Q: What is the target?

A: It is 6-carboxy-5,6,7,8-tetrahydropterin synthase from an Acidobacteriota bacterium, possibly just one domain of it.

Q: The target sequence is: MFEVAYETTFCATHRLTRDGQPIEPNHGHDWRVEAVAAGRDLDGLGVVIDFEHLKKAVGEVAGRFHYGDLNSHPDLAGTSPSAEVVARYFFDEVRKGLGAEGRLLRRVRVWEAPGCSATYAE

The starting minibinder, of 69 residues, is: GSSEEEAEEEEQEAMKAFFALMEARRQGKPFDEAVVENLSDATLEFLIAHARDHPKILEFLKEVKRRRQ

Predicted complex (target, then binder):
């Protein structure tokens, strides 16, 4: 099994909510995100997935949030945008952005601070 | 009513200032006091909250707050 990864960062504000009510003030992080694709077979170029394809898909999703507020984003409205929720969102959207190669996406890991991460995998 | 709208505007103003300070930090530039000099005390408190995990920005904002007293 081969794994191919790409990571990037974005700066965004968020706050956690309980039953739709904020439990803390809005605050910002330098978020880091890592997406991992995996496969047993290599293609005619000897790769599982092109790094540029993975980079474009991840970068497009990260760009939606950069210098924005996660709680106000339409796709996250009404959620508590924890690192877990953000990781799952990235997974779903990167999978869509990869088209047919989305079947190779294994997991997304998100850090909201150094040493503080959540991973969503399917 | 209008006090809720005022708070929302102040929080948005604080968010914009926060991102300006984060961009300056990313570029290795000094923090520009013009970003914060005309913020209300309420907006400055929102900005301090936005920056809770960013010590260099907090240090700058606490000094700005101190000088207003």
């Amino acid at each position: 099994m081969f794994e191919v990864a790409y990571e990037t960062t974005f700066c965004a504000t968020h706050r956690l909510t309980r039953d739709g009510q904020p439990i803390e003030p809005n605050h910002g992080h330098d978020w880091r995100v890592e997406a991992v694709a995996a496969g047993r077979d290599l293609d005619g170029l000897g790769v599982v997935i092109d790094f540029e394809h993975l980079k474009k898909a991840v970068g497009e999703v990260a760009g939606r949030f950069h210098y924005g507020d996660l709680n106000s984003h339409p796709d996250l409205a009404g959620t508590s945008p924890s690192a877990e929720v953000v990781a799952r969102y990235f997974f779903d959207e990167v999978r869509k952005g990869l088209g047919a190669e989305g079947r190779l996406l294994r997991r997304v890991r998100v850090w909201e601070a150094p040493g503080c991460s959540a991973t969503y995998a399917e | 009513g209008s006090s809720e709208e005022e708070a929302e505007e102040e929080e948005q103003e604080a968010m914009k200032a926060f991102f300006a300070l984060m961009e300056a930090r990313r570029q290795g530039k000094p923090f520009d006091e013009a970003v914060v000099e005309n913020l209300s005390d309420a907006t400055l408190e929102f900005l301090i909250a936005h920056a809770r995990d960013h010590p260099k920005i907090l240090e700058f904002l606490k000094e700005v707050k101190r000088r207003r007293q």

Where do they meet?

A: The site on the target includes the strand residues Cys11 to Thr13 and His27 to Asp30, with the loop residues Arg15, Glu24 to Asn26 and Tyr67 to Asp69. The binder covers it with two helices and a loop. All structures and outcomes here are model predictions, untested by experiment.

Q: What does changing the binder's histidine 54 to phenylalanine do?

A: This loop histidine hydrogen-bonds to the backbone of target Gly28. The candidate ranks higher and becomes the parent sequence, the basis for further substitutions. Phe54 lies against target Gly28, His29 and Asp30, so broad contact from a nonpolar ring seems to outweigh the hydrogen bond.

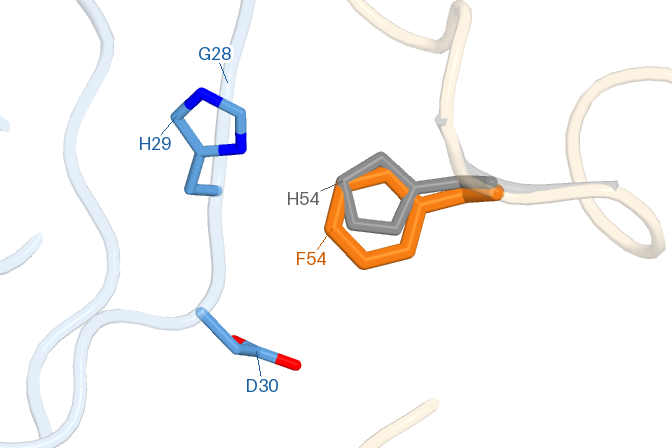
Histidine 54 to phenylalanine beside target Gly28, His29 and Asp30, with the old side chain gray, the new one orange and target residues blue. Throughout, dashed lines are the polar contacts of just the one model drawn; only those that persist from model to model count as bonds in the text.

Q: And phenylalanine 54 to methionine?

A: With that ring on target Gly28, His29 and Asp30 replaced, predicted binding is sharply reduced, and Phe54 stays. No reliable binding arrangement emerges. A flexible chain probably cannot supply the same flat surface.

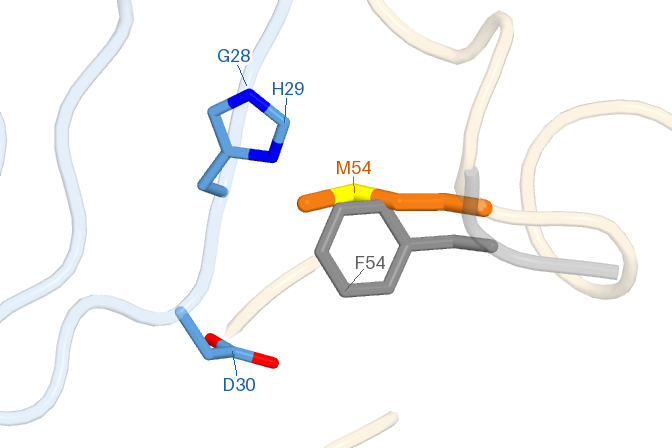
Phenylalanine 54 to methionine, with target Gly28, His29 and Asp30.

Q: What about phenylalanine 19 to leucine, in the binder's first helix?

A: Phe19 contacts target Cys11, Ala12, Thr13, Tyr67 and Gly68. The candidate ranks far lower and is set aside. Its placement is uncertain, perhaps because leucine is too small to span both strand and loop.

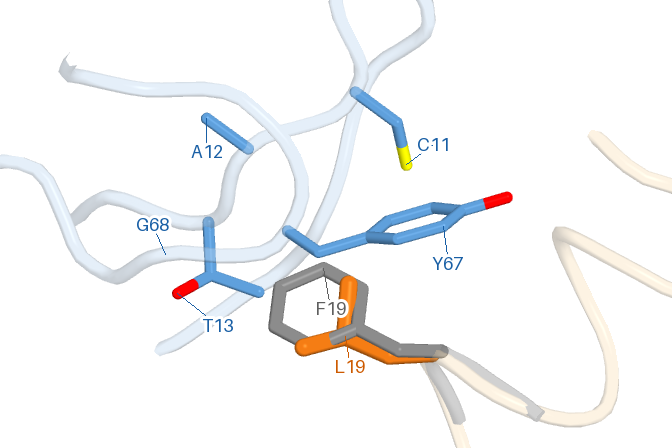
Phenylalanine 19 to leucine, overlaid on the parent's pose, with target Cys11, Ala12, Thr13, Tyr67 and Gly68.

Q: How does phenylalanine 54 to leucine fare?

A: It gives up the ring covering target Gly28 to Asp30, and ranks much lower, so the parent stands. Leu54 reaches only Gly28. Binder Arg26 and Asp53 gain contacts with target Cys11 and His29 respectively, but binder Glu11, Met15 and His50 lose interactions with target Arg15, Asp69 and Asn26. Being nonpolar is apparently not enough here.

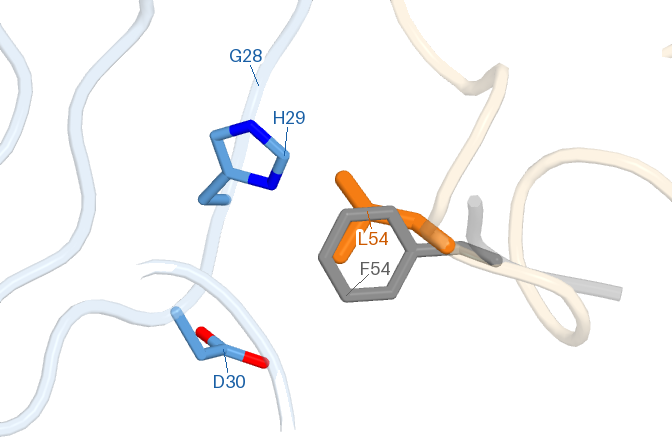
Phenylalanine 54 to leucine, with target Gly28, His29 and Asp30.

Q: And phenylalanine 19 to methionine?

A: Phe19 bridges the target's Cys11 strand and Tyr67 loop. Predicted binding is greatly reduced, and phenylalanine is retained. The binder has no dependable pose, suggesting that methionine's length cannot replace a ring's breadth.

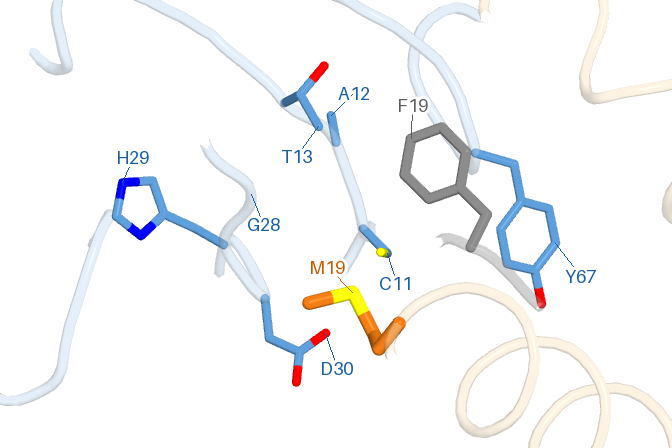
Phenylalanine 19 to methionine, with target Cys11, Ala12, Thr13, Gly28, His29, Asp30 and Tyr67.

Q: What happens with methionine 15 to lysine?

A: Met15, in the first helix, rests against target Asp69. This candidate ranks far lower and is dropped. The binder sits differently, with Lys15 touching target Cys11, forming a salt bridge to Asp30 and making a backbone hydrogen bond with Tyr67. The charge may favor a competing, poorer arrangement.

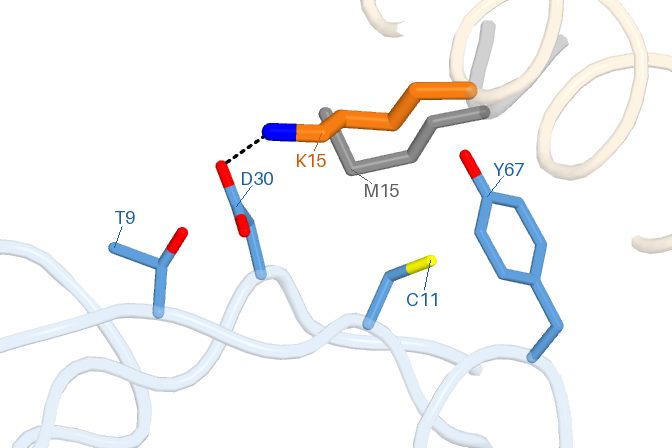
Methionine 15 to lysine, with the parent overlaid on the new pose, near target Thr9, Cys11, Asp30 and Tyr67.

Q: What about phenylalanine 19 to isoleucine?

A: The ring against target Cys11 to Thr13, Tyr67 and Gly68 is removed, and predicted binding is heavily reduced. Phe19 remains. The candidate cannot be placed with confidence, and the three aliphatic replacements together point to a need for aromatic shape.

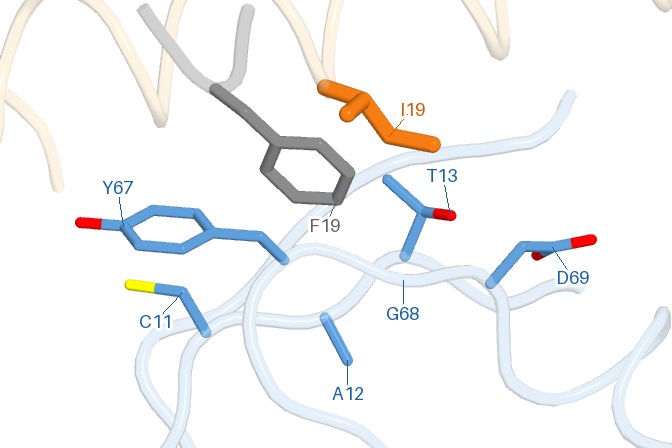
Phenylalanine 19 to isoleucine, with target Cys11, Ala12, Thr13, Tyr67, Gly68 and Asp69.

Q: And the binder's glutamate 11 to serine?

A: Glu11, in the first helix, forms a salt bridge with target Arg15. The candidate ranks much lower, leaving the parent as it is. Ser11 makes no consistent contact with the target, possibly because it is too short.

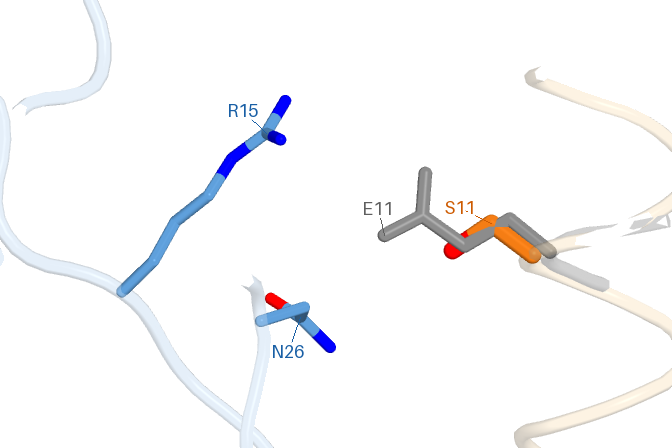
Glutamate 11 to serine, with target Arg15 and Asn26.

Q: What does arginine 26 to histidine do?

A: Binder Arg26, also in the first helix, only grazes target Tyr67. Predicted binding is improved, and this candidate becomes the parent sequence, carrying both His26 and Phe54. His26 nestles against target Cys11, Asp30 and Tyr67 and hydrogen-bonds to the latter two, although binder Glu23 loses its hydrogen bond to Tyr67. A compact ring that can donate and accept hydrogen bonds seems to suit this partly polar spot.

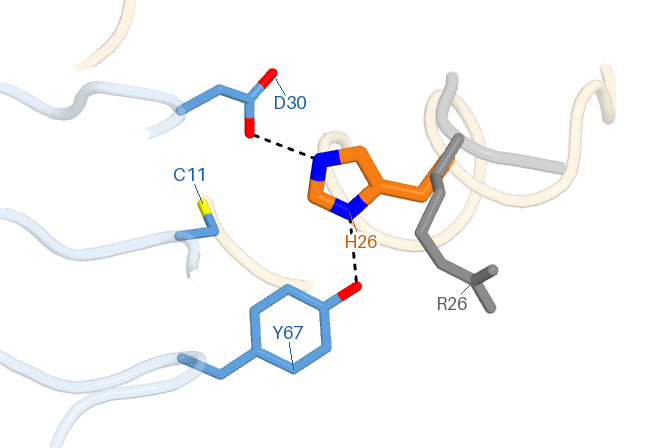
Arginine 26 to histidine, with target Cys11, Asp30 and Tyr67.

Q: How about aspartate 53 to asparagine?

A: Asp53, in the binder's loop, makes only slight contact with target His27, Gly28 and His29. Predicted binding is essentially unchanged, so the parent is kept. Asn53 hydrogen-bonds to target His29 and the Gly28 backbone, but these bonds may merely replace ones to water.

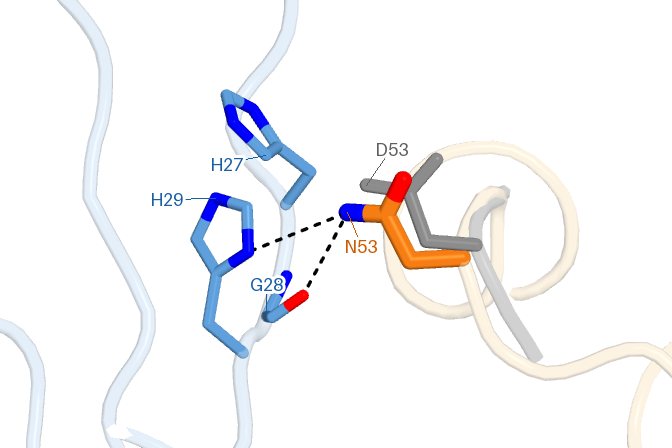
Aspartate 53 to asparagine, with target His27, Gly28 and His29.

Q: And phenylalanine 18 to tryptophan?

A: Phe18, in the first helix, sits against target Thr13 and Gly28. The candidate ranks far lower and is discarded. No trustworthy pose is found, perhaps because the larger double ring does not fit.

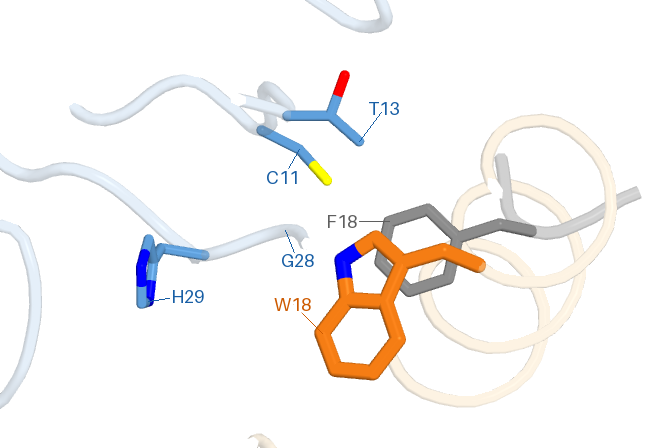
Phenylalanine 18 to tryptophan, with target Cys11, Thr13, Gly28 and His29.

Q: What about histidine 50 to alanine, in the second helix?

A: His50 touches and hydrogen-bonds to target Asn26, while its backbone bonds to that of Gly28. The candidate ranks about level, and His50 stays. Ala50 keeps only the backbone bond, which suggests that the side chain contributes little.

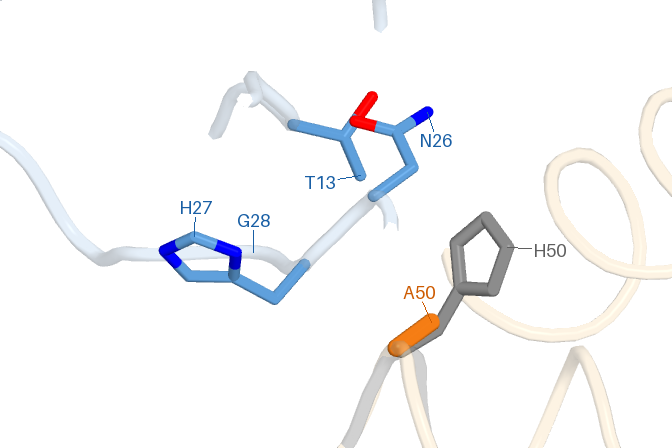
Histidine 50 to alanine, with target Thr13, Asn26, His27 and Gly28.

Q: And the binder's glutamate 11 to glutamine?

A: This removes the charge that pairs with target Arg15. Predicted binding is about unchanged, and Glu11 is kept. Gln11 just brushes target Arg15 and Asn26, so the salt bridge appears dispensable. The gap between glutamine and serine may reflect length or helix stability, but the contacts do not settle it.

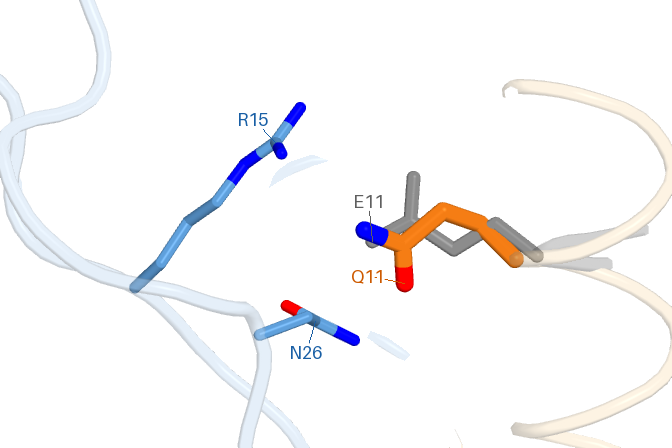
Glutamate 11 to glutamine, with target Arg15 and Asn26.

Q: How does aspartate 53 to tyrosine compare?

A: Asp53 skims target His27 to His29. The candidate ranks alongside the parent and is not adopted. Tyr53 leans on target His27 and His29, yet as with asparagine, added contact brings no evident gain, perhaps because this position is peripheral.

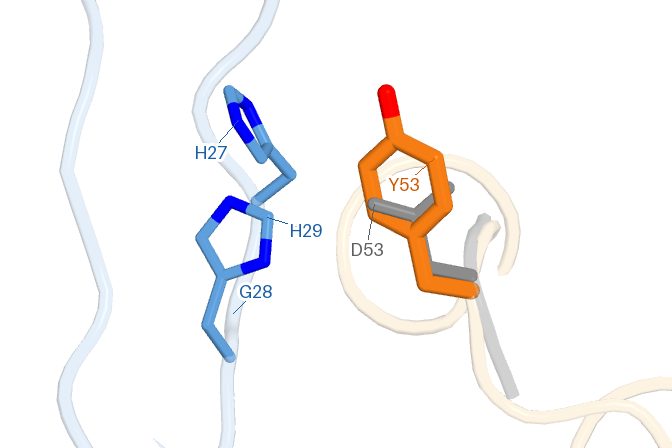
Aspartate 53 to tyrosine, with target His27, Gly28 and His29.

Q: What about glutamate 23 to aspartate?

A: Glu23, in the first helix, lies against target Tyr67. With predicted binding practically unchanged, the parent stands. Asp23 keeps that contact and adds a hydrogen bond to Tyr67, so either acid seems to serve.

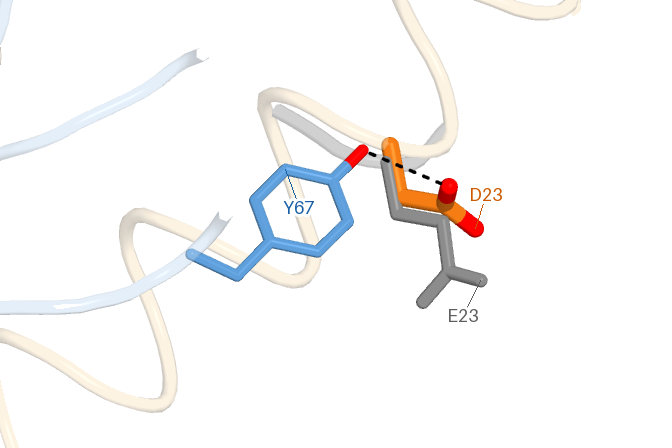
Glutamate 23 to aspartate, with target Tyr67.

Q: And methionine 22 to lysine?

A: Met22, in the same helix, contacts target Cys11. Predicted binding is strongly reduced, and the substitution is not kept. The complex has no well-defined arrangement, plausibly because burying a charge against the largely nonpolar cysteine is costly.

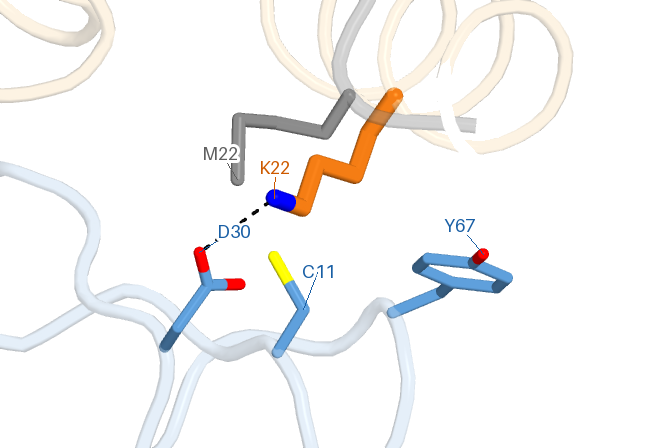
Methionine 22 to lysine, with target Cys11, Asp30 and Tyr67.

Q: Which design is best overall?

A: The one combining histidine 54 to phenylalanine with arginine 26 to histidine. It ranks far higher than the start, and its interface is predicted with confidence. Its sequence is: GSSEEEAEEEEQEAMKAFFALMEARHQGKPFDEAVVENLSDATLEFLIAHARDFPKILEFLKEVKRRRQ

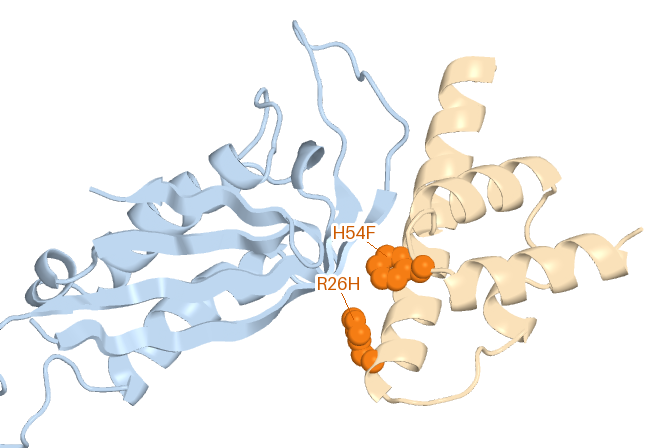
The final complex, with the target pale blue, the binder pale orange and the side chains that differ from the start as orange spheres.

Q: What does this target want from a binder?

A: The predictions favor phenylalanine at three binder positions: 18 against target Thr13 and Gly28, 19 between the Cys11 strand and Tyr67 loop, and 54 over Gly28 to Asp30. They also favor methionine at binder positions 15 and 22, a hydrogen-bonding histidine at 26, and a long polar side chain at 11, charged or not. Binder Arg25 and Arg52 form salt bridges with target Asp30 and Glu24, though their importance is untested. Binder positions 23, 50 and 53 tolerate the substitutions tried. The changes predicted to be worth avoiding are aliphatic side chains at 19 or 54, tryptophan at 18, lysine at 15 or 22, and serine at 11.